Side-chain replacements in a nanobody designed against bacterial polyhydroxyalkanoic acid synthase

Target, polyhydroxyalkanoic acid synthase: MNKPLTVTIPHQLGREEAKRRLVTGIGQARGYLETVASRIEEQWTGDRLDFHLVALAQAVSGRIDVLDDRVEMEVQLPWALGLLANKIKDRVQRQGTLMLEKKS

Starting nanobody, numbered sequentially rather than by an antibody scheme: ELQLVESGGGLVQAGGSLTVSCAASGFTDGYLIMGWSRQAPGKERELVAYILSDGTIVYEDTVKGRFTISRDNAKNTLYLQMNSLKPEDTAMYYCARLVDDGGWRLYWGQGTQVTVSG

The two are predicted to dock like this:
């Protein structure tokens, strides 16, 4: 249960635009996230976001790296939430892909 | 309206037993997790016992062997049987349900107080 969850979301936006969309998307999702999590803390250092939160009374931490052609996310799930890891990965993958879709 | 309503809390002496209940209304059969958390005065809310949709049951280590989670699908009710209660079990006990209805939604009840004296 201590294995990190990893998600990679490819994009064709370039680093600056991908980061801008991620910042906006996280801000838009904040209210929703607060319905399932608490004590949400995030800190950007360049193109890396470190975050911490509490979900289902369990501490969760992770990071997001924004690269030129992809976003890489690593989440340390506590053992109780690890049973939901595949569902979490699928949800994050879908939402991230939608957020980073190239405009027509 | 979707609601979770806990009941059955009260004052009990150390070593005693108590069952708390959570009646659910307005929910469909679908869930990812349902279960119990608790919050003692001055402390963070902590996981106590949860049932996952595949039937897997998870207990917090300090309650294993003393607490039993169960459900009655016909009454749409979740139970927590608490035996060998200790003063450190004193807390507000909250029922929770995580559902997937186009998005993940977590519902909490208002809580029921359990106080263990002695």
């Amino acid at each position: 249960m201590n294995k990190p969850l990893t998600v990679t979301i490819p994009h064709q936006l370039g680093r600056e635009e991908a980061k801008r969309r991620l910042v906006t998307g996280i801000g838009q999702a904040r209210g929703y996230l607060e319905t399932v999590a608490s004590r949400i803390e995030e800190q950007w250092t360049g193109d890396r976001l470190d975050f911490h939160l509490v979900a289902l009374a369990q501490a969760v931490s992770g990071r997001i790296d924004v690269l030129d052609d992809r976003v890489e996310m690593e989440v340390q799930l506590p053992w109780a939430l690890g049973l939901l890891a595949n569902k979490i990965k699928d949800r994050v993958q879908r939402q991230g892909t939608l957020m980073l879709e190239k405009k027509s | 309206e979707l609601q979770l309503v806990e009941s059955g809390g009260g004052l009990v002496q150390a070593g005693g037993s108590l069952t708390v209940s959570c009646a659910a209304s307005g929910f469909t059969d679908g869930y990812l997790i349902m279960g119990w958390s608790r919050q003692a005065p001055g402390k963070e809310r902590e996981l106590v016992a949860y049932i996952l949709s595949d039937g897997t049951i998870v207990y917090e280590d300090t309650v294993k062997g003393r607490f039993t989670i169960s459900r009655d699908n016909a009454k749409n009710t979740l139970y927590l049987q608490m035996n060998s209660l200790k003063p450190e079990d004193t807390a507000m006990y909250y029922c929770a349900r995580l559902v997937d209805d186009g998005g993940w939604r977590l519902y909490w009840g208002q809580g029921t107080q359990v106080t263990v004296s002695g």

All structures and effects on binding described here were computed, not measured.

(1) Leu98→Asn + Leu106→Val altered CDR3 of the starting nanobody, the initial parent sequence. Leu98 had grazed target Leu56, and Leu106 had rested against target Val36 and Leu56. The mutant ranked lower and was dropped. It gave no reliable pose, but both replacements probably reduced the nonpolar surface facing this hydrophobic patch.

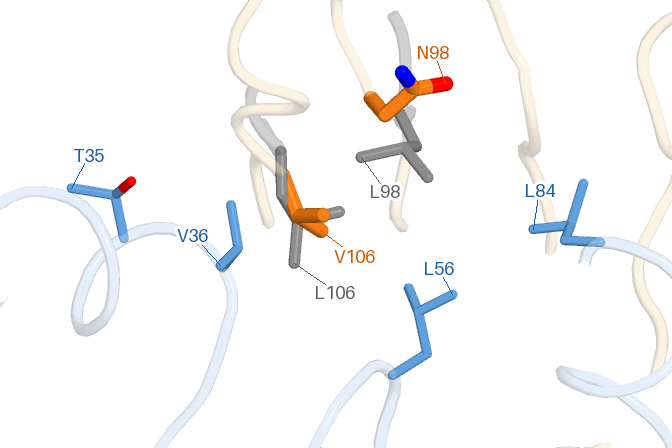
Leu98→Asn + Leu106→Val near target Thr35, Val36, Leu56 and Leu84, with old side chains gray, new ones orange and target residues blue. Dashes in these pictures mark polar contacts in a single prediction; only those that persist from model to model count as bonds in the text.

(2) In Asp101→Gly + Gly103→Ile, the CDR3 aspartate had made no lasting contact, and the glycine had brushed target Tyr32 and Arg91. The pair was predicted to improve binding and was carried forward. Ile103 only grazed Arg91, but the backbone hydrogen bond of binder Trp104 moved from target Tyr32 to Thr35. Binder Arg105 and Arg45 met target Thr35 and Ala57, respectively, while binder Glu44 lost its packing against target Arg39. The benefit may have come from a resettled loop.

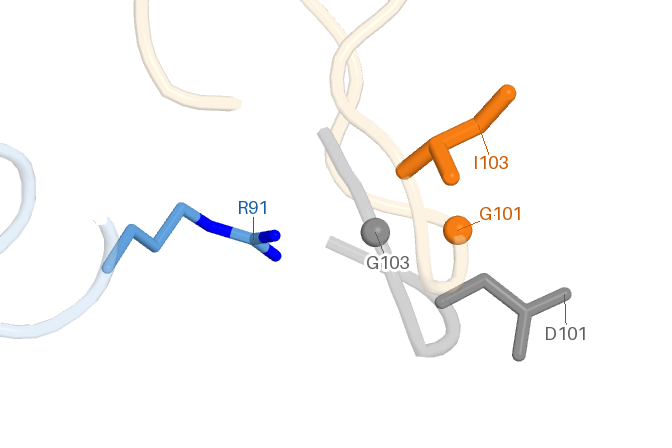
Asp101→Gly + Gly103→Ile beside target Arg91.

(3) Leu52→Trp + Arg105→Leu changed a CDR2 leucine lying against target Leu83 and a CDR3 arginine lying against target Thr35. Binding was predicted to weaken, and the parent sequence was kept. The complex could not be modelled with confidence, so crowding by the large indole remained only a possibility.

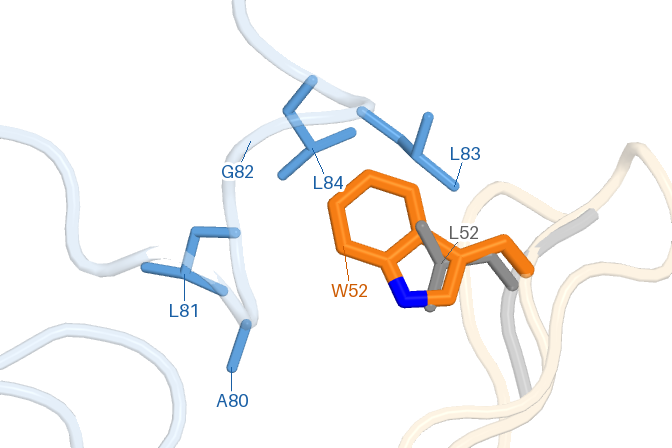
Leu52→Trp beside the target stretch from Ala80 to Leu84.

(4) Gly102→Lys + Leu106→Ile involved two backbone hydrogen bonds, from Gly102 to target Arg91 and from Leu106 to the main chain of target Thr35. Leu106 also touched target Val36 and Leu56. The mutant ranked about level and was not retained. All these contacts persisted, and binder Gly101 added a backbone bond to Arg91. Main-chain bonding and the similarity of isoleucine to leucine plausibly explained the tolerance.

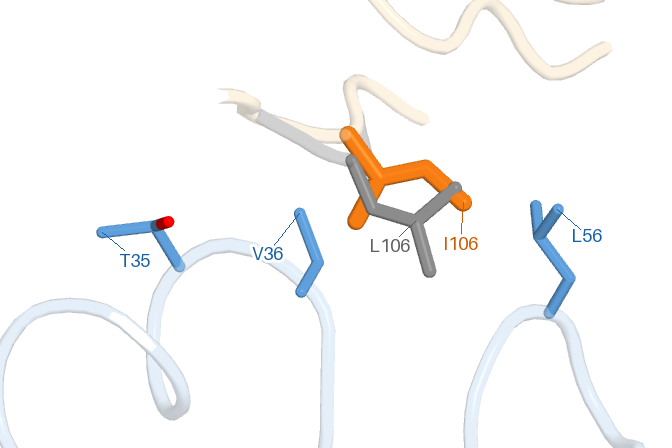
Leu106→Ile with target Thr35, Val36 and Leu56.

(5) Leu32→Phe replaced a CDR1 residue that lay against target Lys87. This single replacement was predicted to impair binding severely and was discarded. No dependable pose emerged. Because both side chains are hydrophobic, the size or flat shape of the ring was the likelier problem.

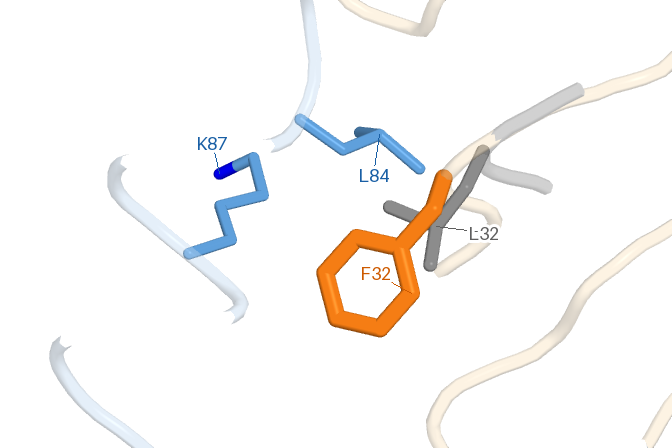
Leu32→Phe near target Leu84 and Lys87.

(6) Leu52→Ala shortened a binder side chain in contact with target Leu83. Predicted binding was essentially unchanged, and the parent sequence stood. Alanine still reached Leu83, which binder Ile33 now touched as well, suggesting that the full length of leucine was unnecessary here.

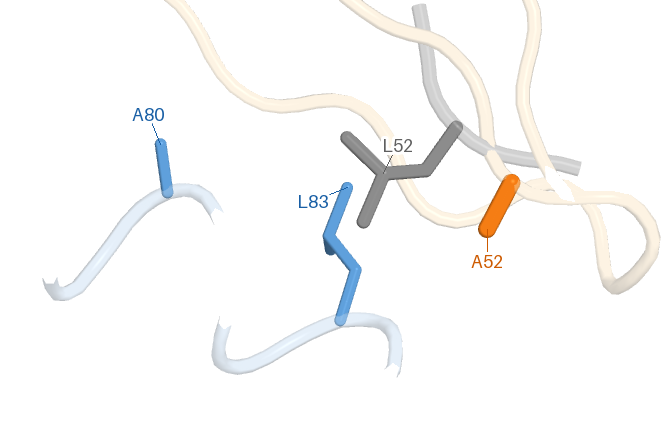
Leu52→Ala with target Ala80 and Leu83.

(7) Leu52→Asp + Val58→Pro + Gly102→Asp + Trp104→Leu spanned CDR2 and CDR3. The first three residues had contacted target Leu83, Trp79 and Arg91, respectively, and Trp104 had lain across target Lys87, Ile88 and Arg91. The mutant was predicted to diminish binding and was set aside. Asp52 still met Leu83, and Pro58 touched both Trp79 and Leu83, but Asp102 lost the backbone bond to Arg91. Leu104 kept its bond to target Thr35 yet lay against target Val36 instead of the three helical residues. Reduced coverage of that helix may have contributed.

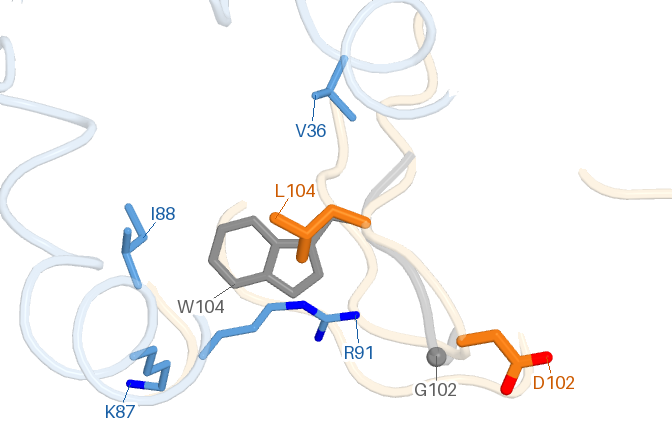
Gly102→Asp + Trp104→Leu near target Val36, Lys87, Ile88 and Arg91.

(8) Leu52→Ile + Ile103→Gln + Trp104→Gln + Leu106→Gln put three amides into CDR3. On the target, Leu52 had touched Leu83, Ile103 had grazed Arg91, Trp104 had covered Lys87, Ile88 and Arg91, and Leu106 had met Val36 and Leu56. The mutant ranked lower and was not kept. In a shifted pose, Ile52 met target Leu84, Gln103 brushed target Thr35, Gln104 had no stable partner, and Gln106 hydrogen-bonded to the backbone of target Val36. Binder Val58 left target Trp79. New polar contacts, including a salt bridge from binder Asp54 to target Lys87, apparently failed to offset the lost hydrophobic packing.

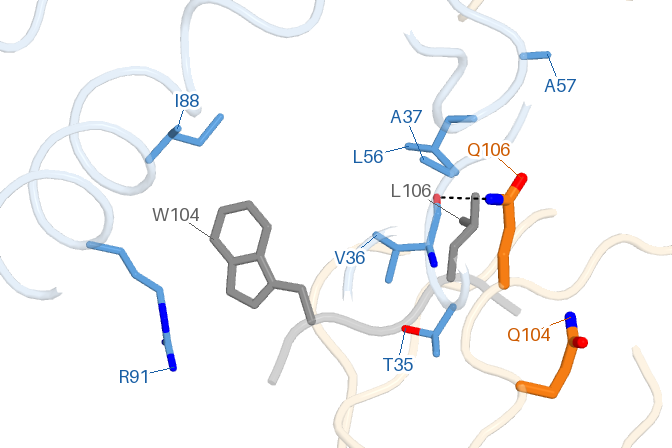
Trp104→Gln + Leu106→Gln among target Thr35, Val36, Leu56, Ile88 and Arg91.

(9) Leu52→Phe + Gly102→Tyr + Ile103→Tyr + Trp104→Thr changed a binder contact with target Leu83 and three consecutive residues bordering target Arg91. Weaker binding was predicted, and the parent sequence remained. With no trustworthy pose, the loss of the indole could not be separated from the addition of three rings elsewhere.

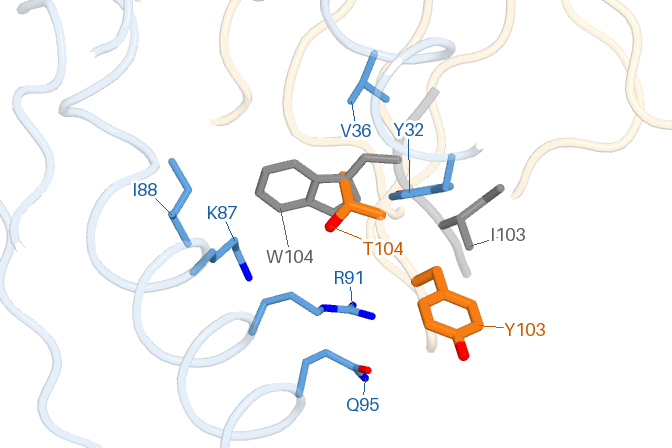
Ile103→Tyr + Trp104→Thr near target Tyr32, Val36, Lys87, Ile88, Arg91 and Gln95.

(10) Ile33→Ala + Trp104→Ser trimmed two side chains. Ile33 in CDR1 had bridged target Leu56 and Leu84, while Trp104 had covered target Lys87, Ile88 and Arg91. The mutant ranked far lower and was dropped. It could not be placed reliably, perhaps because two hydrophobic contacts had been removed at once.

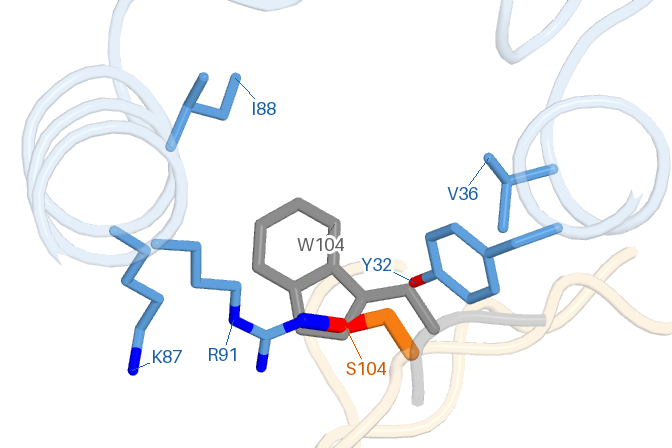
Trp104→Ser with target Tyr32, Val36, Lys87, Ile88 and Arg91.

(11) Tyr59→Arg + Leu106→Ser replaced a CDR2 tyrosine without a stable contact and the leucine resting on target Val36 and Leu56. The combination was predicted to boost binding and became the parent sequence. Arg59 brushed target Trp79, and Ser106 gave up the leucine's packing but preserved the main-chain bond with target Thr35. Binder Leu98 now settled against Leu56, and binder Val58 against target Ala80. The smaller serine may have let its neighbours approach, although neither replacement was tested alone.

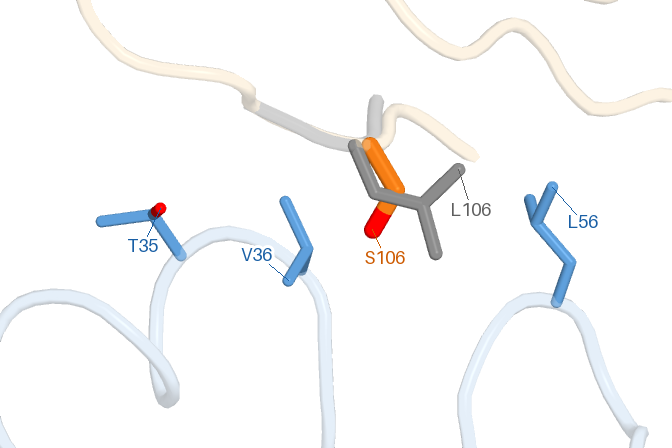
Leu106→Ser beside target Thr35, Val36 and Leu56.

(12) Ile33→Val + Ser106→Gly shortened the residue touching target Leu56 and Leu84 and the one bonded to target Thr35. Predicted binding weakened sharply, and the mutant was rejected. No credible pose was obtained. Valine might have left a gap between the leucines, or glycine might have loosened the hydrogen-bonded backbone.

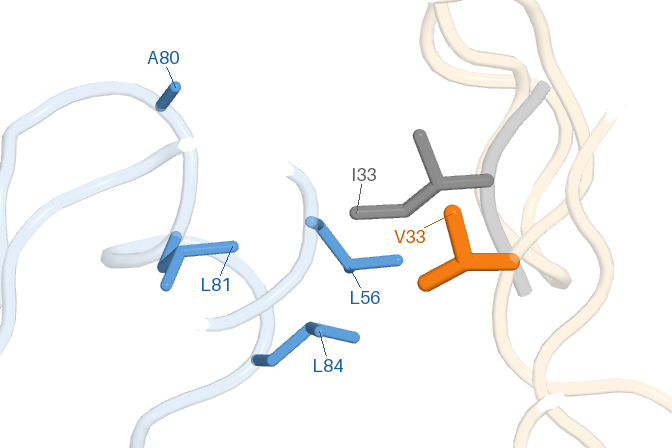
Ile33→Val near target Leu56, Ala80, Leu81 and Leu84.

(13) Ile51→Leu moved a methyl branch in a CDR2 residue that had no persistent contact with the target. The mutant ranked higher and was carried forward. Leucine made no such contact either, so the interface offered no explanation.

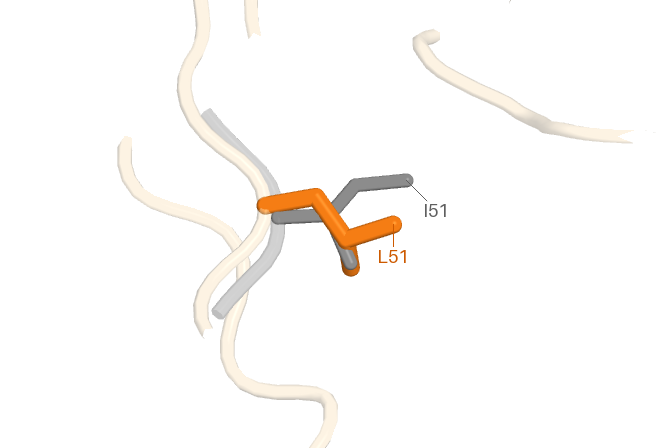
Ile51→Leu, with no target residue near enough to be drawn.

(14) In Met34→Thr + Leu52→Ala + Ser53→Tyr + Leu98→Trp, Met34 and Ser53 had lacked stable contacts, Leu52 had touched target Leu83, and Leu98 had touched target Val36 and Leu56. The set was predicted to strengthen binding, and all four replacements entered the parent sequence. Trp98 reached target Val36, Ala55, Leu56, Leu81 and Leu84, and Tyr53 lay against target Leu84 and Lys87. Ala52 retained Leu83, while Thr34 stayed out of contact. Binder Ile33 moved from target Leu56 to Ala80 and Leu83, and binder Arg45 gained a backbone bond to target Gln58. Binder Glu44 lost its salt bridge to target Arg39, and binder Tyr50 its hydrogen bond to the Leu56 backbone. Fuller aromatic coverage of the hydrophobic surface probably outweighed these polar losses.

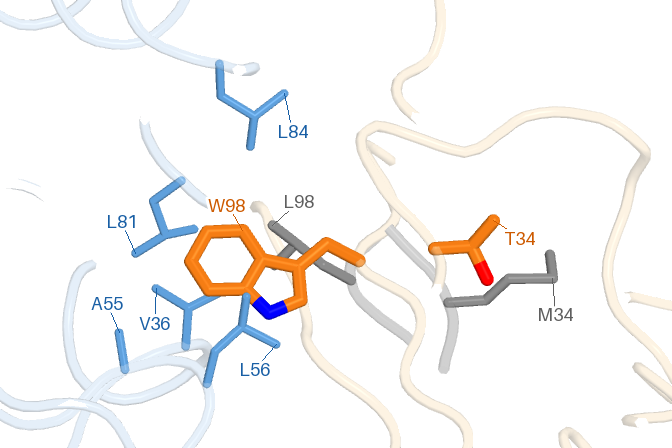
Met34→Thr + Leu98→Trp with target Val36, Ala55, Leu56, Leu81 and Leu84.

(15) Ile103→Thr introduced a hydroxyl where the binder rested on target Thr35. No appreciable change in binding was predicted, and isoleucine was kept. Threonine made the same contact, suggesting that either β-branched side chain could serve.

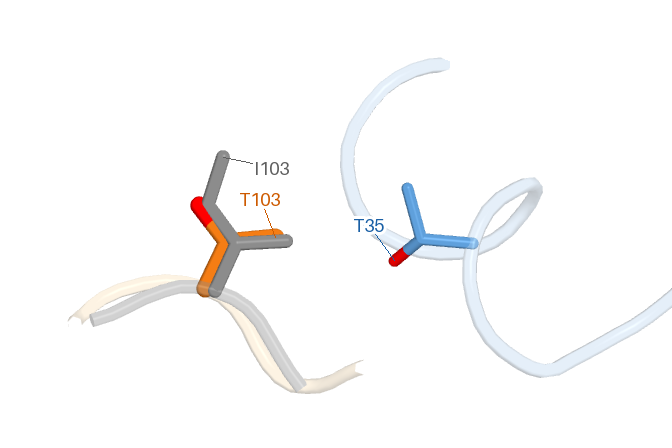
Ile103→Thr beside target Thr35.

(16) Trp98→Phe + Ile103→His replaced the indole seated among target Val36, Ala55, Leu56, Leu81 and Leu84, and the isoleucine on target Thr35. The mutant ranked much lower and was discarded. Phe98 no longer reached Ala55 or Leu56, and His103 lay against target Tyr32. Binder Leu47 also lost target Leu56, and binder Ser106 lost target Val36. The smaller ring probably underfilled the site, though histidine may have shared responsibility.

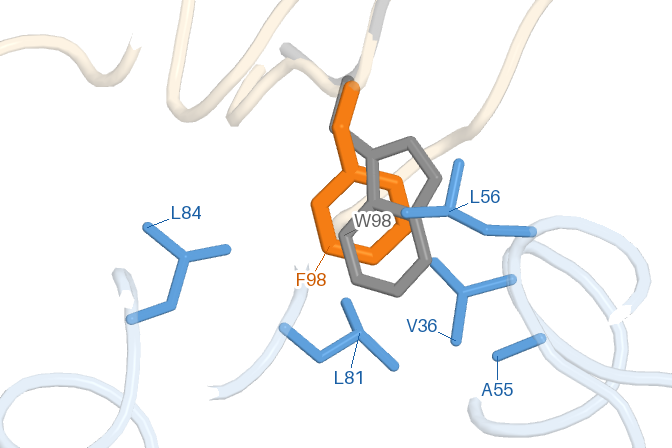
Trp98→Phe among target Val36, Ala55, Leu56, Leu81 and Leu84.

(17) Tyr50→Asn + Trp104→Asp exchanged two aromatic residues for small polar ones. Tyr50 in CDR2 had contacted target Leu56, Trp79 and Ala80, and Trp104 had contacted target Lys87, Ile88 and Arg91. The pair was predicted to diminish binding greatly and was not adopted. The pose was uncertain, but any attraction between aspartate and the basic target residues seemingly could not make up for the two rings.

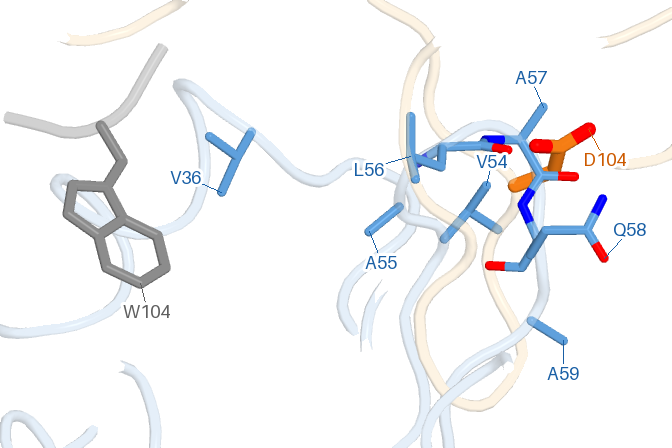
Trp104→Asp, with the mutant laid onto the pose of the parent sequence, shown with target Val36 and Val54 to Ala59.

(18) Trp104→Leu changed only the residue that bonded through its backbone to target Thr35 and covered target Lys87, Ile88 and Arg91. It was predicted to impair binding severely, so tryptophan stayed. Although no reliable pose resulted, hydrophobicity alone appeared insufficient. A broad indole can span an isoleucine and the aliphatic stems of lysine and arginine, which leucine probably could not.

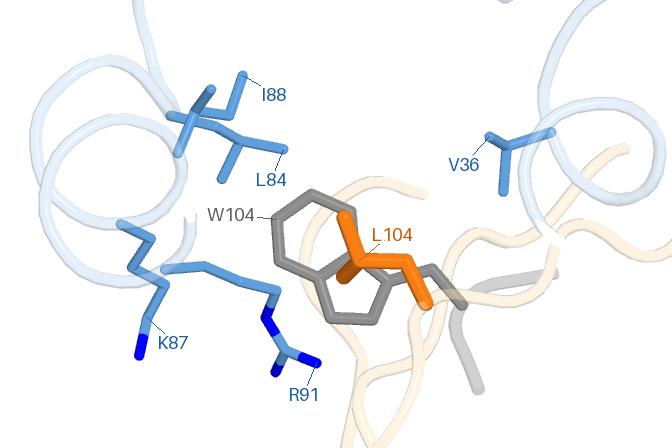
Trp104→Leu near target Val36, Leu84, Lys87, Ile88 and Arg91.

(19) Trp98→Leu + Gly102→Asp + Trp104→Leu + Ser106→Leu lay wholly within CDR3. Trp98 had filled the site around target Leu56, Gly102 had bonded to target Arg91, Trp104 had covered the adjoining helix, and Ser106 had contacted target Thr35 and Val36. The mutant ranked far lower and was dropped. Leu98 only skimmed target Leu56 and Leu84. Leu104 retained Arg91 but lost target Lys87 and Ile88, and its backbone bond moved to target Tyr32. Asp102 kept its bond, Leu106 met Val36 and Leu56, and binder Glu44 regained its salt bridge with target Arg39. These contacts apparently could not compensate for the missing indoles.

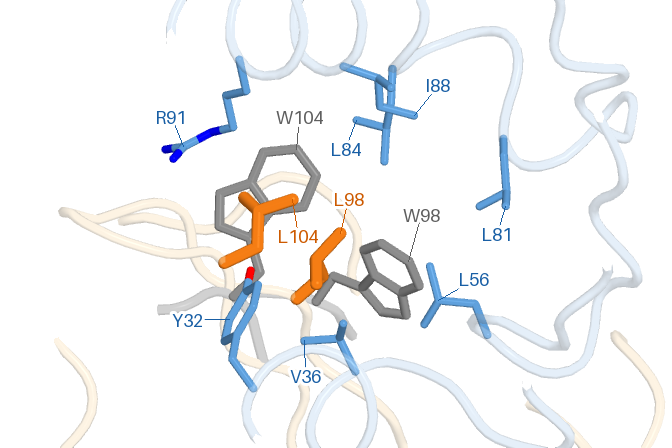
Trp98→Leu + Trp104→Leu with target Tyr32, Val36, Leu56, Leu81, Leu84, Ile88 and Arg91.

The best design overall was mutant 14, which carried Met34→Thr + Ile51→Leu + Leu52→Ala + Ser53→Tyr + Tyr59→Arg + Leu98→Trp + Asp101→Gly + Gly103→Ile + Leu106→Ser. It ranked far higher than the starting nanobody, and its interface was predicted with confidence.

Final sequence: ELQLVESGGGLVQAGGSLTVSCAASGFTDGYLITGWSRQAPGKERELVAYLAYDGTIVREDTVKGRFTISRDNAKNTLYLQMNSLKPEDTAMYYCARWVDGGIWRSYWGQGTQVTVSG

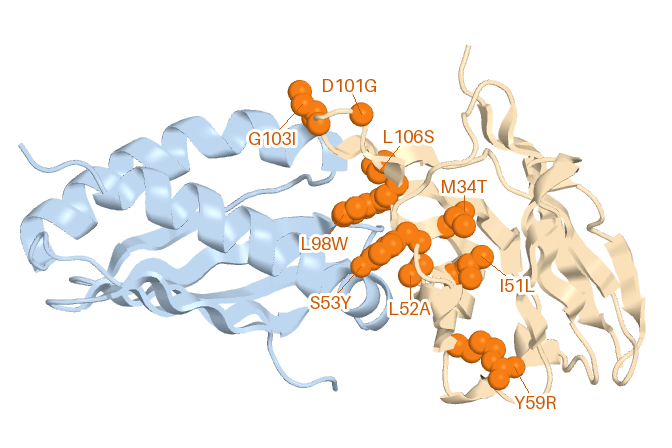
The whole final complex, with the target pale blue, the binder pale orange and side chains that differ from the start shown as orange spheres.

Overall, the predictions favored broad hydrophobic coverage of this target, centred on two binder tryptophans. Trp98 filled the site formed by target Val36, Ala55, Leu56, Leu81 and Leu84, and Trp104 lay across target Lys87, Ile88 and Arg91, though only the latter was tested in isolation. Binder Leu32, Ile33, Leu47, Tyr50, Tyr53 and Val58 extended the aliphatic and aromatic surface along the target helix from Trp79 to Lys87. Polar support came from backbone bonds joining binder positions 104 and 106 to target Thr35 and position 102 to target Arg91, which also formed a salt bridge with binder Asp100.

Within the binder, alanine sufficed at position 52, serine at 106, and isoleucine or threonine at 103. The predictions disfavored phenylalanine at 32 and every mutant that shrank Ile33, Tyr50 or either tryptophan, even where new polar contacts formed.